# Nanobody variants against a glutaredoxin-like protein

The target was a glutaredoxin-like protein from Saccharomycetaceae.

Target sequence: MIQRVFSRSIHYSRPAQNLNNVRLTLFSKANCGLCTKAKTVLSSVLEEDKYKDKVQLNLIDIDSPNNKEWWDKYCFDIPVLHIENNKSGEISKIFHKMTESEVKDGIHEME

Starting nanobody, numbered sequentially along the chain: EVQLVESGGGLVQPGGSLTLSCAASGSTSGIYVMAWYRQAPGKKRELVAGINTGGLTVYMDSVKGRFTISRDNAKNSVYLQMNSLRAEDTAVYYCAAIKYTDDDIEMYWGQGTLVTVSS

Every structure and binding outcome here was predicted by computation, and none was measured.

1. Per the model, mutating the binder's Tyr32 to Leu, Leu56 to Met and Ile105 to Val probably impaired recognition. In CDR1, Tyr32 had hydrogen-bonded to target Asp63 and Trp71, which a leucine side chain cannot do. The candidate had no reliable bound structure, and no single mutation could be blamed. The starting design remained the baseline, the best design so far and the parent of the next candidate.

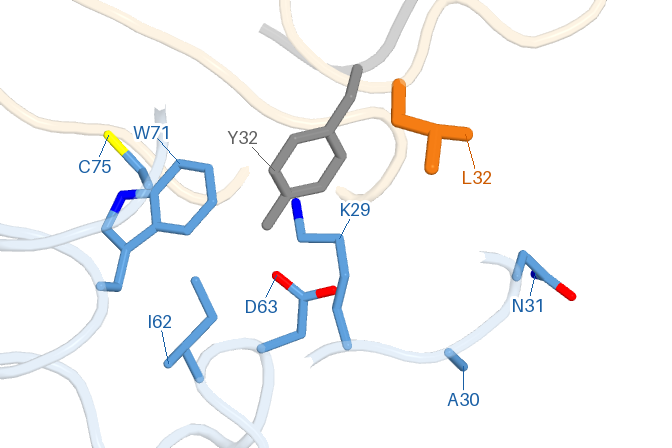
Binder Tyr32 to Leu, with the old side chain gray, the new one orange, and target residues including Lys29, Asp63 and Trp71 blue. Each close-up shows one of several predicted models, with close polar atoms joined by dashes; only those that persist from model to model count as bonds in the text.

2. The Tyr32 to Gly variant was predicted to engage the target less strongly than the baseline did. Its placement was uncertain, but glycine removed both the hydrogen-bonding hydroxyl and the ring that had rested against target Lys29 and Asp63. This suggested that the tyrosine helped anchor CDR1.

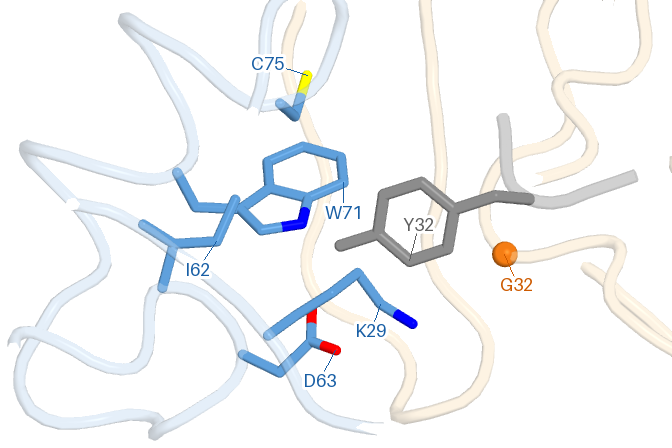
Tyr32 to Gly, with target Lys29, Asp63 and Trp71.

3. With Asn52 to Ile, Leu56 to Asn and Ile98 to Phe, the binder's predicted affinity fell sharply. Asn52 had hydrogen-bonded to target Asp63, Leu56 had lain against target Lys68 and Trp71, and Ile98 had met target Phe76. Swapped polarity in CDR2 or extra bulk in CDR3 could have hurt, but no dependable structure emerged.

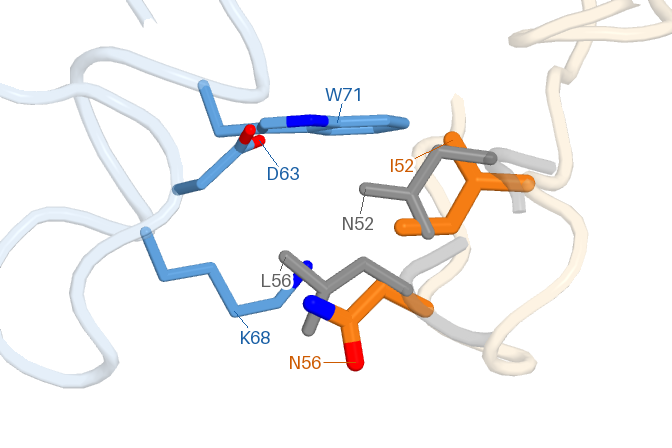
Leu56 to Asn and Asn52 to Ile, with target Asp63, Lys68 and Trp71.

4. Val58 to Ile, set against the baseline, was predicted to bind better. Both side chains contacted target Trp71 and Asp72, so isoleucine's extra carbon probably filled the same space more snugly. This candidate became the baseline.

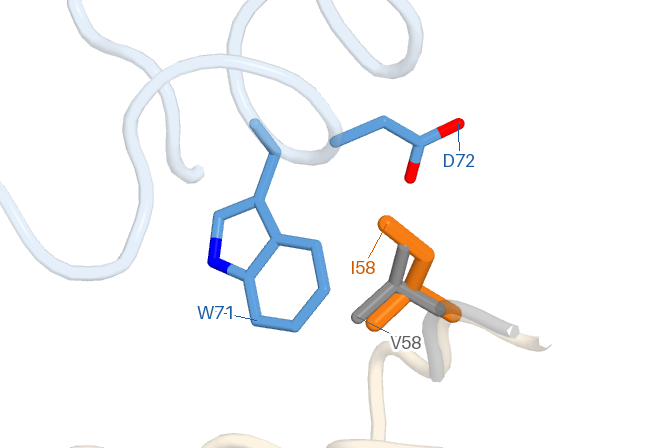
Val58 to Ile, with target Trp71 and Asp72.

5. According to the model, Ala35 to Leu, Thr57 to Trp and Ile98 to Val probably weakened recognition. Binder Ala35 and Ile98 had both touched target Phe76, while the backbone of Thr57 had hydrogen-bonded to target Lys68. Resizing the residues around Phe76 may have spoiled its fit, though the complex was too uncertain to tell.

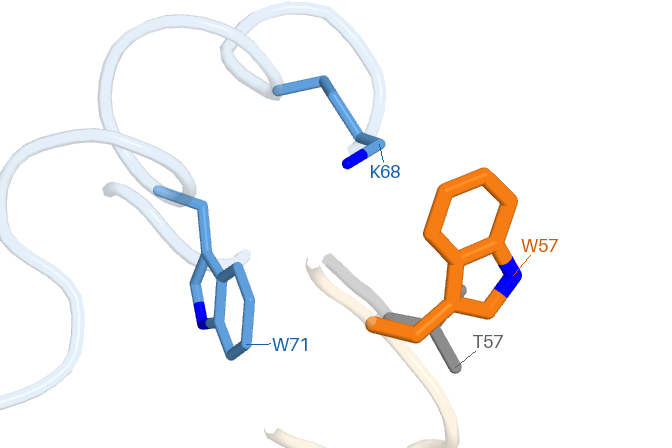
Thr57 to Trp, with target Lys68 and Trp71.

6. The variant carrying Leu56 to Gln, Ile58 to Asp and Asp102 to Arg was predicted to engage far less strongly than the baseline did. Binder Leu56 and Ile58 had given target Trp71 hydrophobic neighbours, whereas Asp102 had only grazed the target. No clear binding mode emerged. Plausible causes included losing that hydrophobic cover and bringing a negative charge near target Asp72.

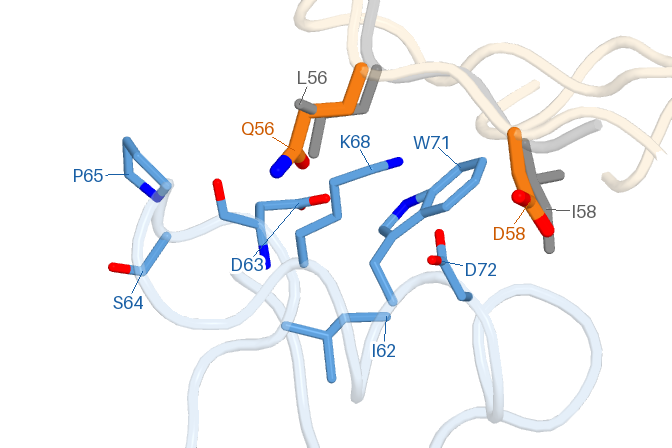
Leu56 to Gln and Ile58 to Asp, with target Asp63, Trp71 and Asp72.

7. Through Thr57 to Val and Met107 to Asp, the binder's computed affinity rose. Position 57 kept its backbone hydrogen bond to target Lys68. Met107 had lacked a consistent partner, but Asp107 touched target Ile2 and formed a salt bridge with target Arg4. That pairing may have helped, although neither mutation was tested alone. Both entered the baseline.

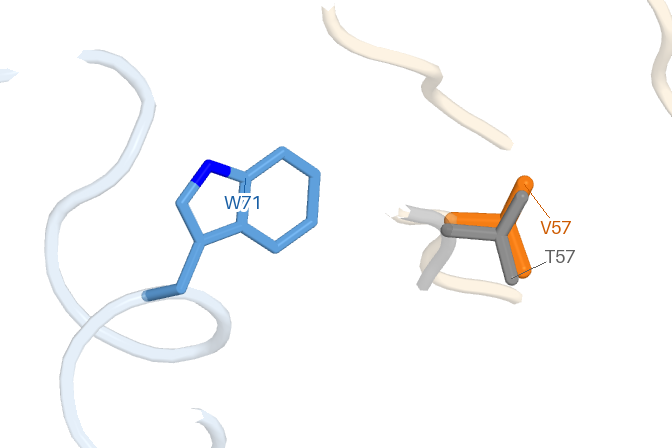
Thr57 to Val, with target Trp71.

8. Gly50 to Ile, compared with the baseline, came out far worse in the prediction. The glycine had just brushed target Trp71, and the mutant could not be placed reliably. There was probably too little room for a large, branched side chain here.

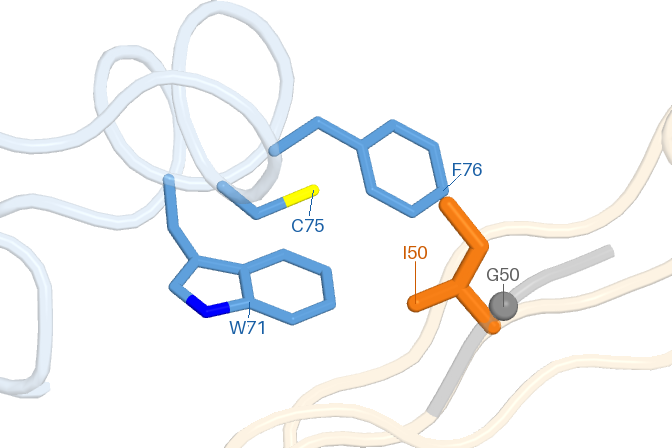
Gly50 to Ile, with target Trp71, Cys75 and Phe76.

9. Per the model, Val33 to Ile, Val57 back to Thr and Ile98 to Leu probably enhanced recognition. Val33 had contacted target Phe76, and Ile33 reached target Trp71 as well. Leu98 stayed against Phe76 but lost Ile98's contact with target Ile2, while Thr57 retained the backbone bond. Bridging the two aromatic rings was a plausible source of the gain, though it was not isolated. All three mutations were carried forward.

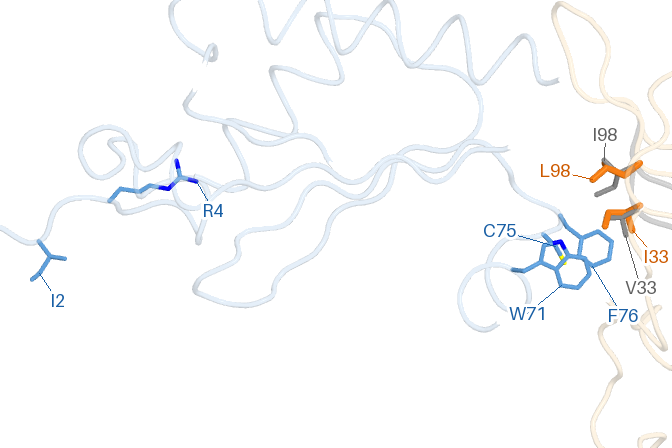
Val33 to Ile and Ile98 to Leu, with target Ile2, Trp71 and Phe76.

10. The Ile58 to Asn, Asp102 to Tyr and Ile105 to Leu variant was expected to bind less strongly than the baseline. Asn58 kept target Trp71 but lost Asp72, and Leu105 kept target His96 but lost Leu34. Tyr102 settled against target Gly33 and Lys37, which apparently did not compensate.

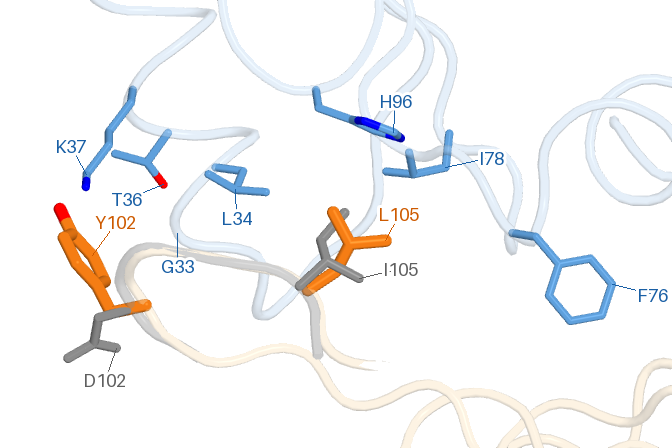
Ile105 to Leu and Asp102 to Tyr, with target Gly33, Leu34, Lys37 and His96.

11. With Ile105 to Tyr alone, predicted affinity fell. Isoleucine had spanned target Leu34 and His96, whereas tyrosine contacted only His96, as leucine had. Shape seemed to matter more than size at this CDR3 position.

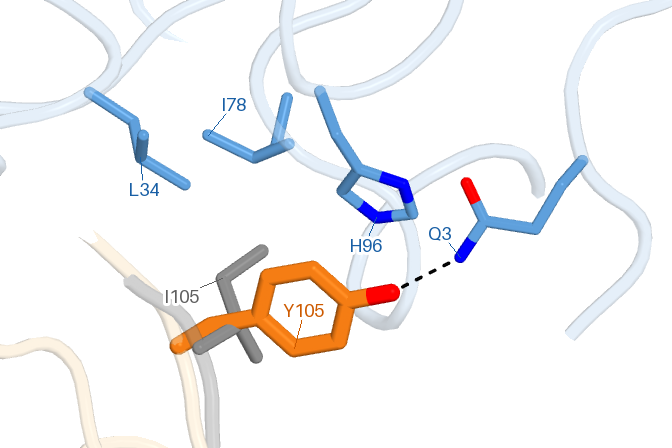
Ile105 to Tyr, with target Leu34, Ile78 and His96.

12. Ile33 to Leu with Asn52 to Phe, weighed against the baseline, gave far worse predicted binding. Both original residues had touched target Trp71. Phenylalanine could not replace Asn52's hydrogen bond to target Asp63, and leucine's different branching may have fitted poorly. Without a trustworthy structure, both explanations remained tentative.

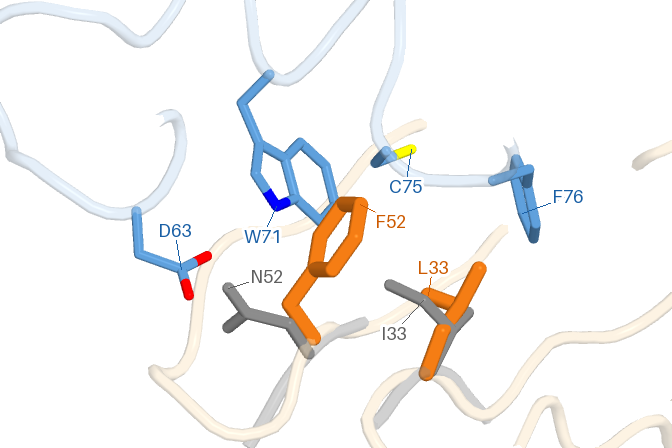
Asn52 to Phe and Ile33 to Leu, overlaid on the baseline's pose, with target Asp63, Trp71 and Phe76.

13. In the model, Ile58 to Ala, Tyr100 to His and Asp104 to Glu probably impaired recognition severely. Binder Tyr100 had nestled among target Lys29, Cys32 and Ile78, hydrogen-bonding to the Ile78 backbone. Asp104 had formed a salt bridge with target Lys97, and Ile58 had leaned on target Trp71 and Asp72. Three separate patches changed at once, and the binder's position was left unresolved.

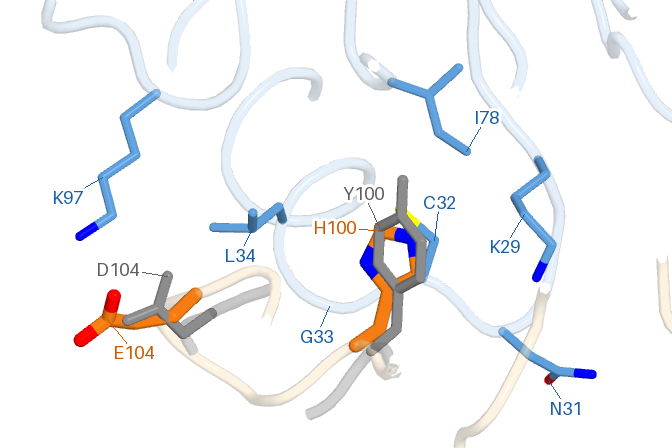
Tyr100 to His and Asp104 to Glu, with target Lys29, Cys32, Ile78 and Lys97.

14. The Asn52 to His variant was predicted to engage less strongly than the baseline did. Histidine stayed against target Trp71 but lost the hydrogen bond to target Asp63, and binder Leu56 lost its Asp63 contact too. The compact amide probably had a geometry that the ring could not match.

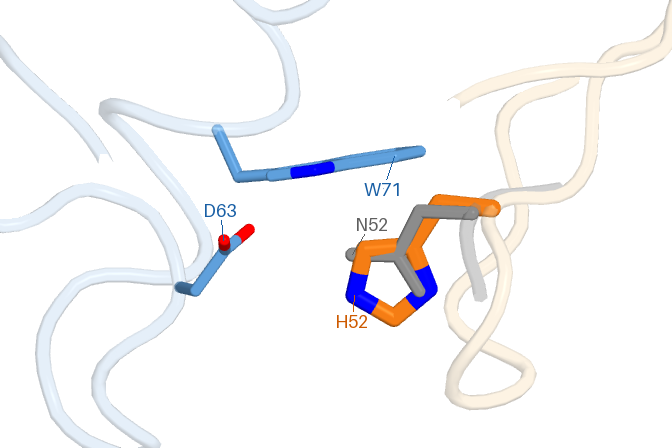
Asn52 to His, with target Asp63 and Trp71.

15. After Gly54 to Arg, Leu56 to Arg and Asp104 to Glu, modelled affinity dropped. Arg54 gained a hydrogen bond to the target backbone at Asp63. Arg56 bonded to that backbone at Ile62 and Ser64, keeping leucine's contacts with target Lys68 and Trp71 but not Asp63. Glu104 preserved the salt bridge to target Lys97. The contacts did not readily explain the decline.

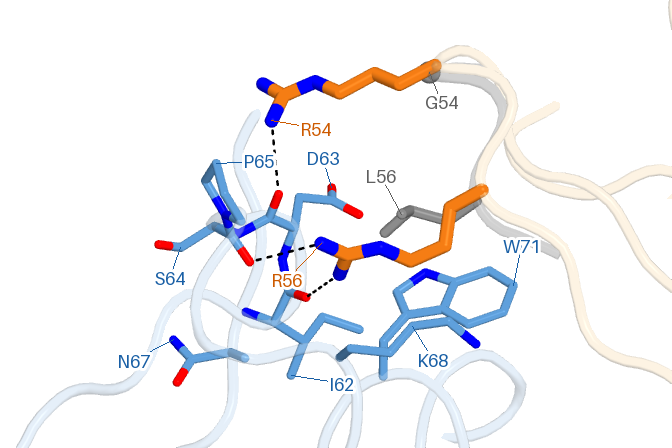
Leu56 to Arg and Gly54 to Arg, with target Ile62, Asp63, Ser64 and Trp71.

16. Tyr100 to Ile, Asp102 to Val and Ile105 to Tyr, set against the baseline, were predicted to be far worse for binding. Ile100 touched target Leu34 and Ile78 but gave up Lys29, Cys32 and the backbone hydrogen bond. Position 102 stayed peripheral. This time Tyr105 retained target Leu34 and His96 and added hydrogen bonds to the target backbone at Asp77 and Ile78, apparently too little to offset the losses.

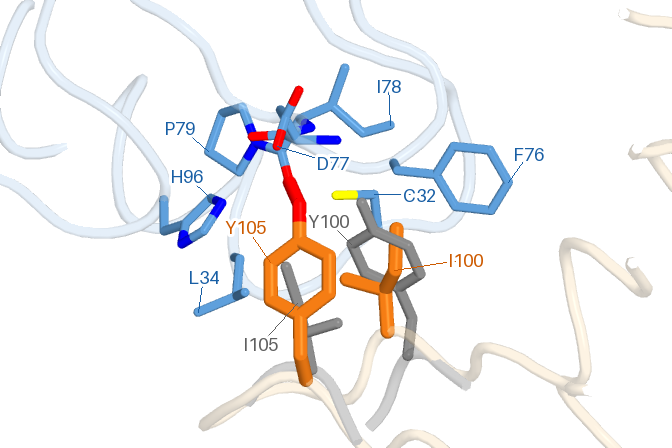
Ile105 to Tyr and Tyr100 to Ile, with target Leu34, Asp77, Ile78 and His96.

17. Per the model, Asn52 to Asp and Tyr100 to His probably weakened recognition greatly. Asp52 hydrogen-bonded to target Trp71 but sat close to target Asp63, where repulsion was likely. His100 kept target Cys32 and the backbone bond while losing the packing against target Lys29 and Ile78. Elsewhere, binder Tyr32 let go of target Lys29 and Asp63. New hydrogen bonds, from Tyr32 to the target Phe76 backbone and from the binder Asp102 backbone to target Lys37, did not rescue the candidate.

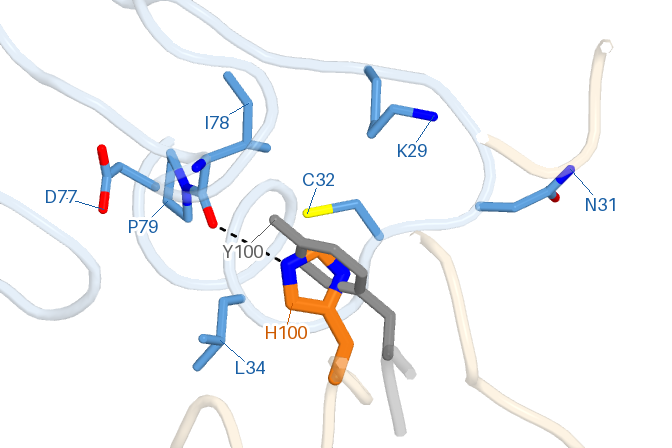
Tyr100 to His, with target Lys29, Cys32 and Ile78.

18. The Gly50 to Ala and Thr57 to Ala variant was computed to engage less strongly than the baseline did. Ala50 gained a contact with target Phe76 and Ala57 kept the backbone bond to target Lys68, so the contacts offered no clear explanation. Crowding at position 50 would fit the earlier isoleucine result, but the loss of threonine could also have mattered.

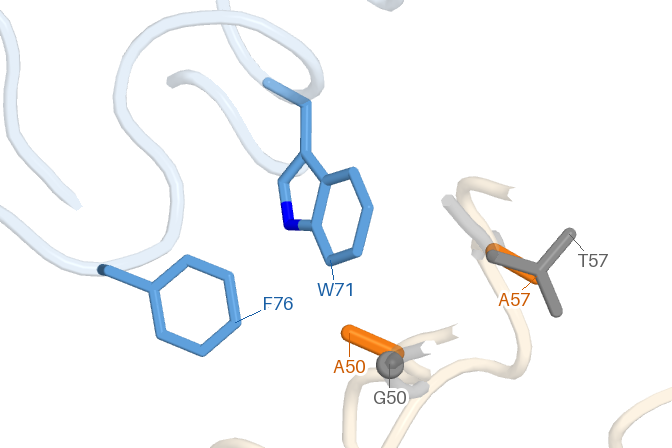
Thr57 to Ala and Gly50 to Ala, with target Trp71 and Phe76.

Candidate 9 was the best overall, with a confidently modelled interface and far better predicted binding than the start. Its net mutations were Val33 to Ile, Val58 to Ile, Ile98 to Leu and Met107 to Asp.

Final sequence: EVQLVESGGGLVQPGGSLTLSCAASGSTSGIYIMAWYRQAPGKKRELVAGINTGGLTIYMDSVKGRFTISRDNAKNSVYLQMNSLRAEDTAVYYCAALKYTDDDIEDYWGQGTLVTVSS

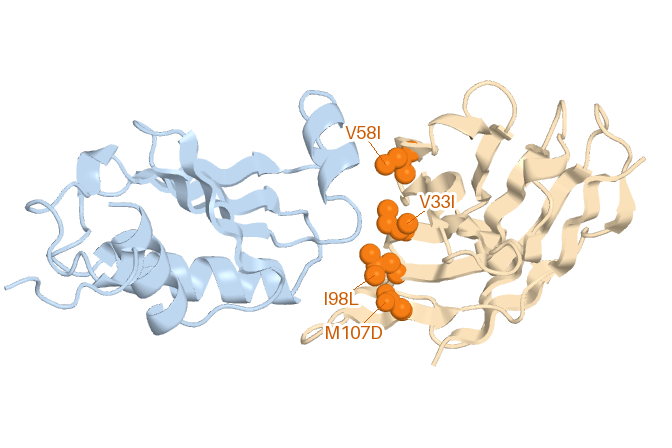
The final complex, with the target pale blue, the binder pale orange and the side chains that differ from the start as orange spheres.

The predictions favored a closely fitted hydrophobic surface around target Trp71 and Phe76. Binder Ile33 reached both rings, Leu56 and Ile58 lay against Trp71, and Ala35, Leu47 and Leu98 surrounded Phe76. Beside that patch, they favored tyrosine at binder position 32 and neutral asparagine at 52, both hydrogen-bonding to target Asp63.

In CDR3, they favored Tyr100 for combining packing with a bond to the target Ile78 backbone, and Ile105 for spanning target Leu34 and His96. Binder Asp103 and Asp104 supplied acidic partners for target Lys37 and Lys97. Asp107's salt bridge did not appear in the final interface, leaving its role uncertain.

The predictions argued against bulk at binder position 50, glycine at 32, histidine at 52 and tyrosine at 105. Combined mutations also cast doubt on an acidic or hydrophobic residue at 52, polar residues at 56 and 58, and replacing Tyr100. Extra hydrogen bonds were no guarantee of a gain: the favored designs kept the existing polar contacts and made small changes in hydrophobic shape around the target's two aromatic rings.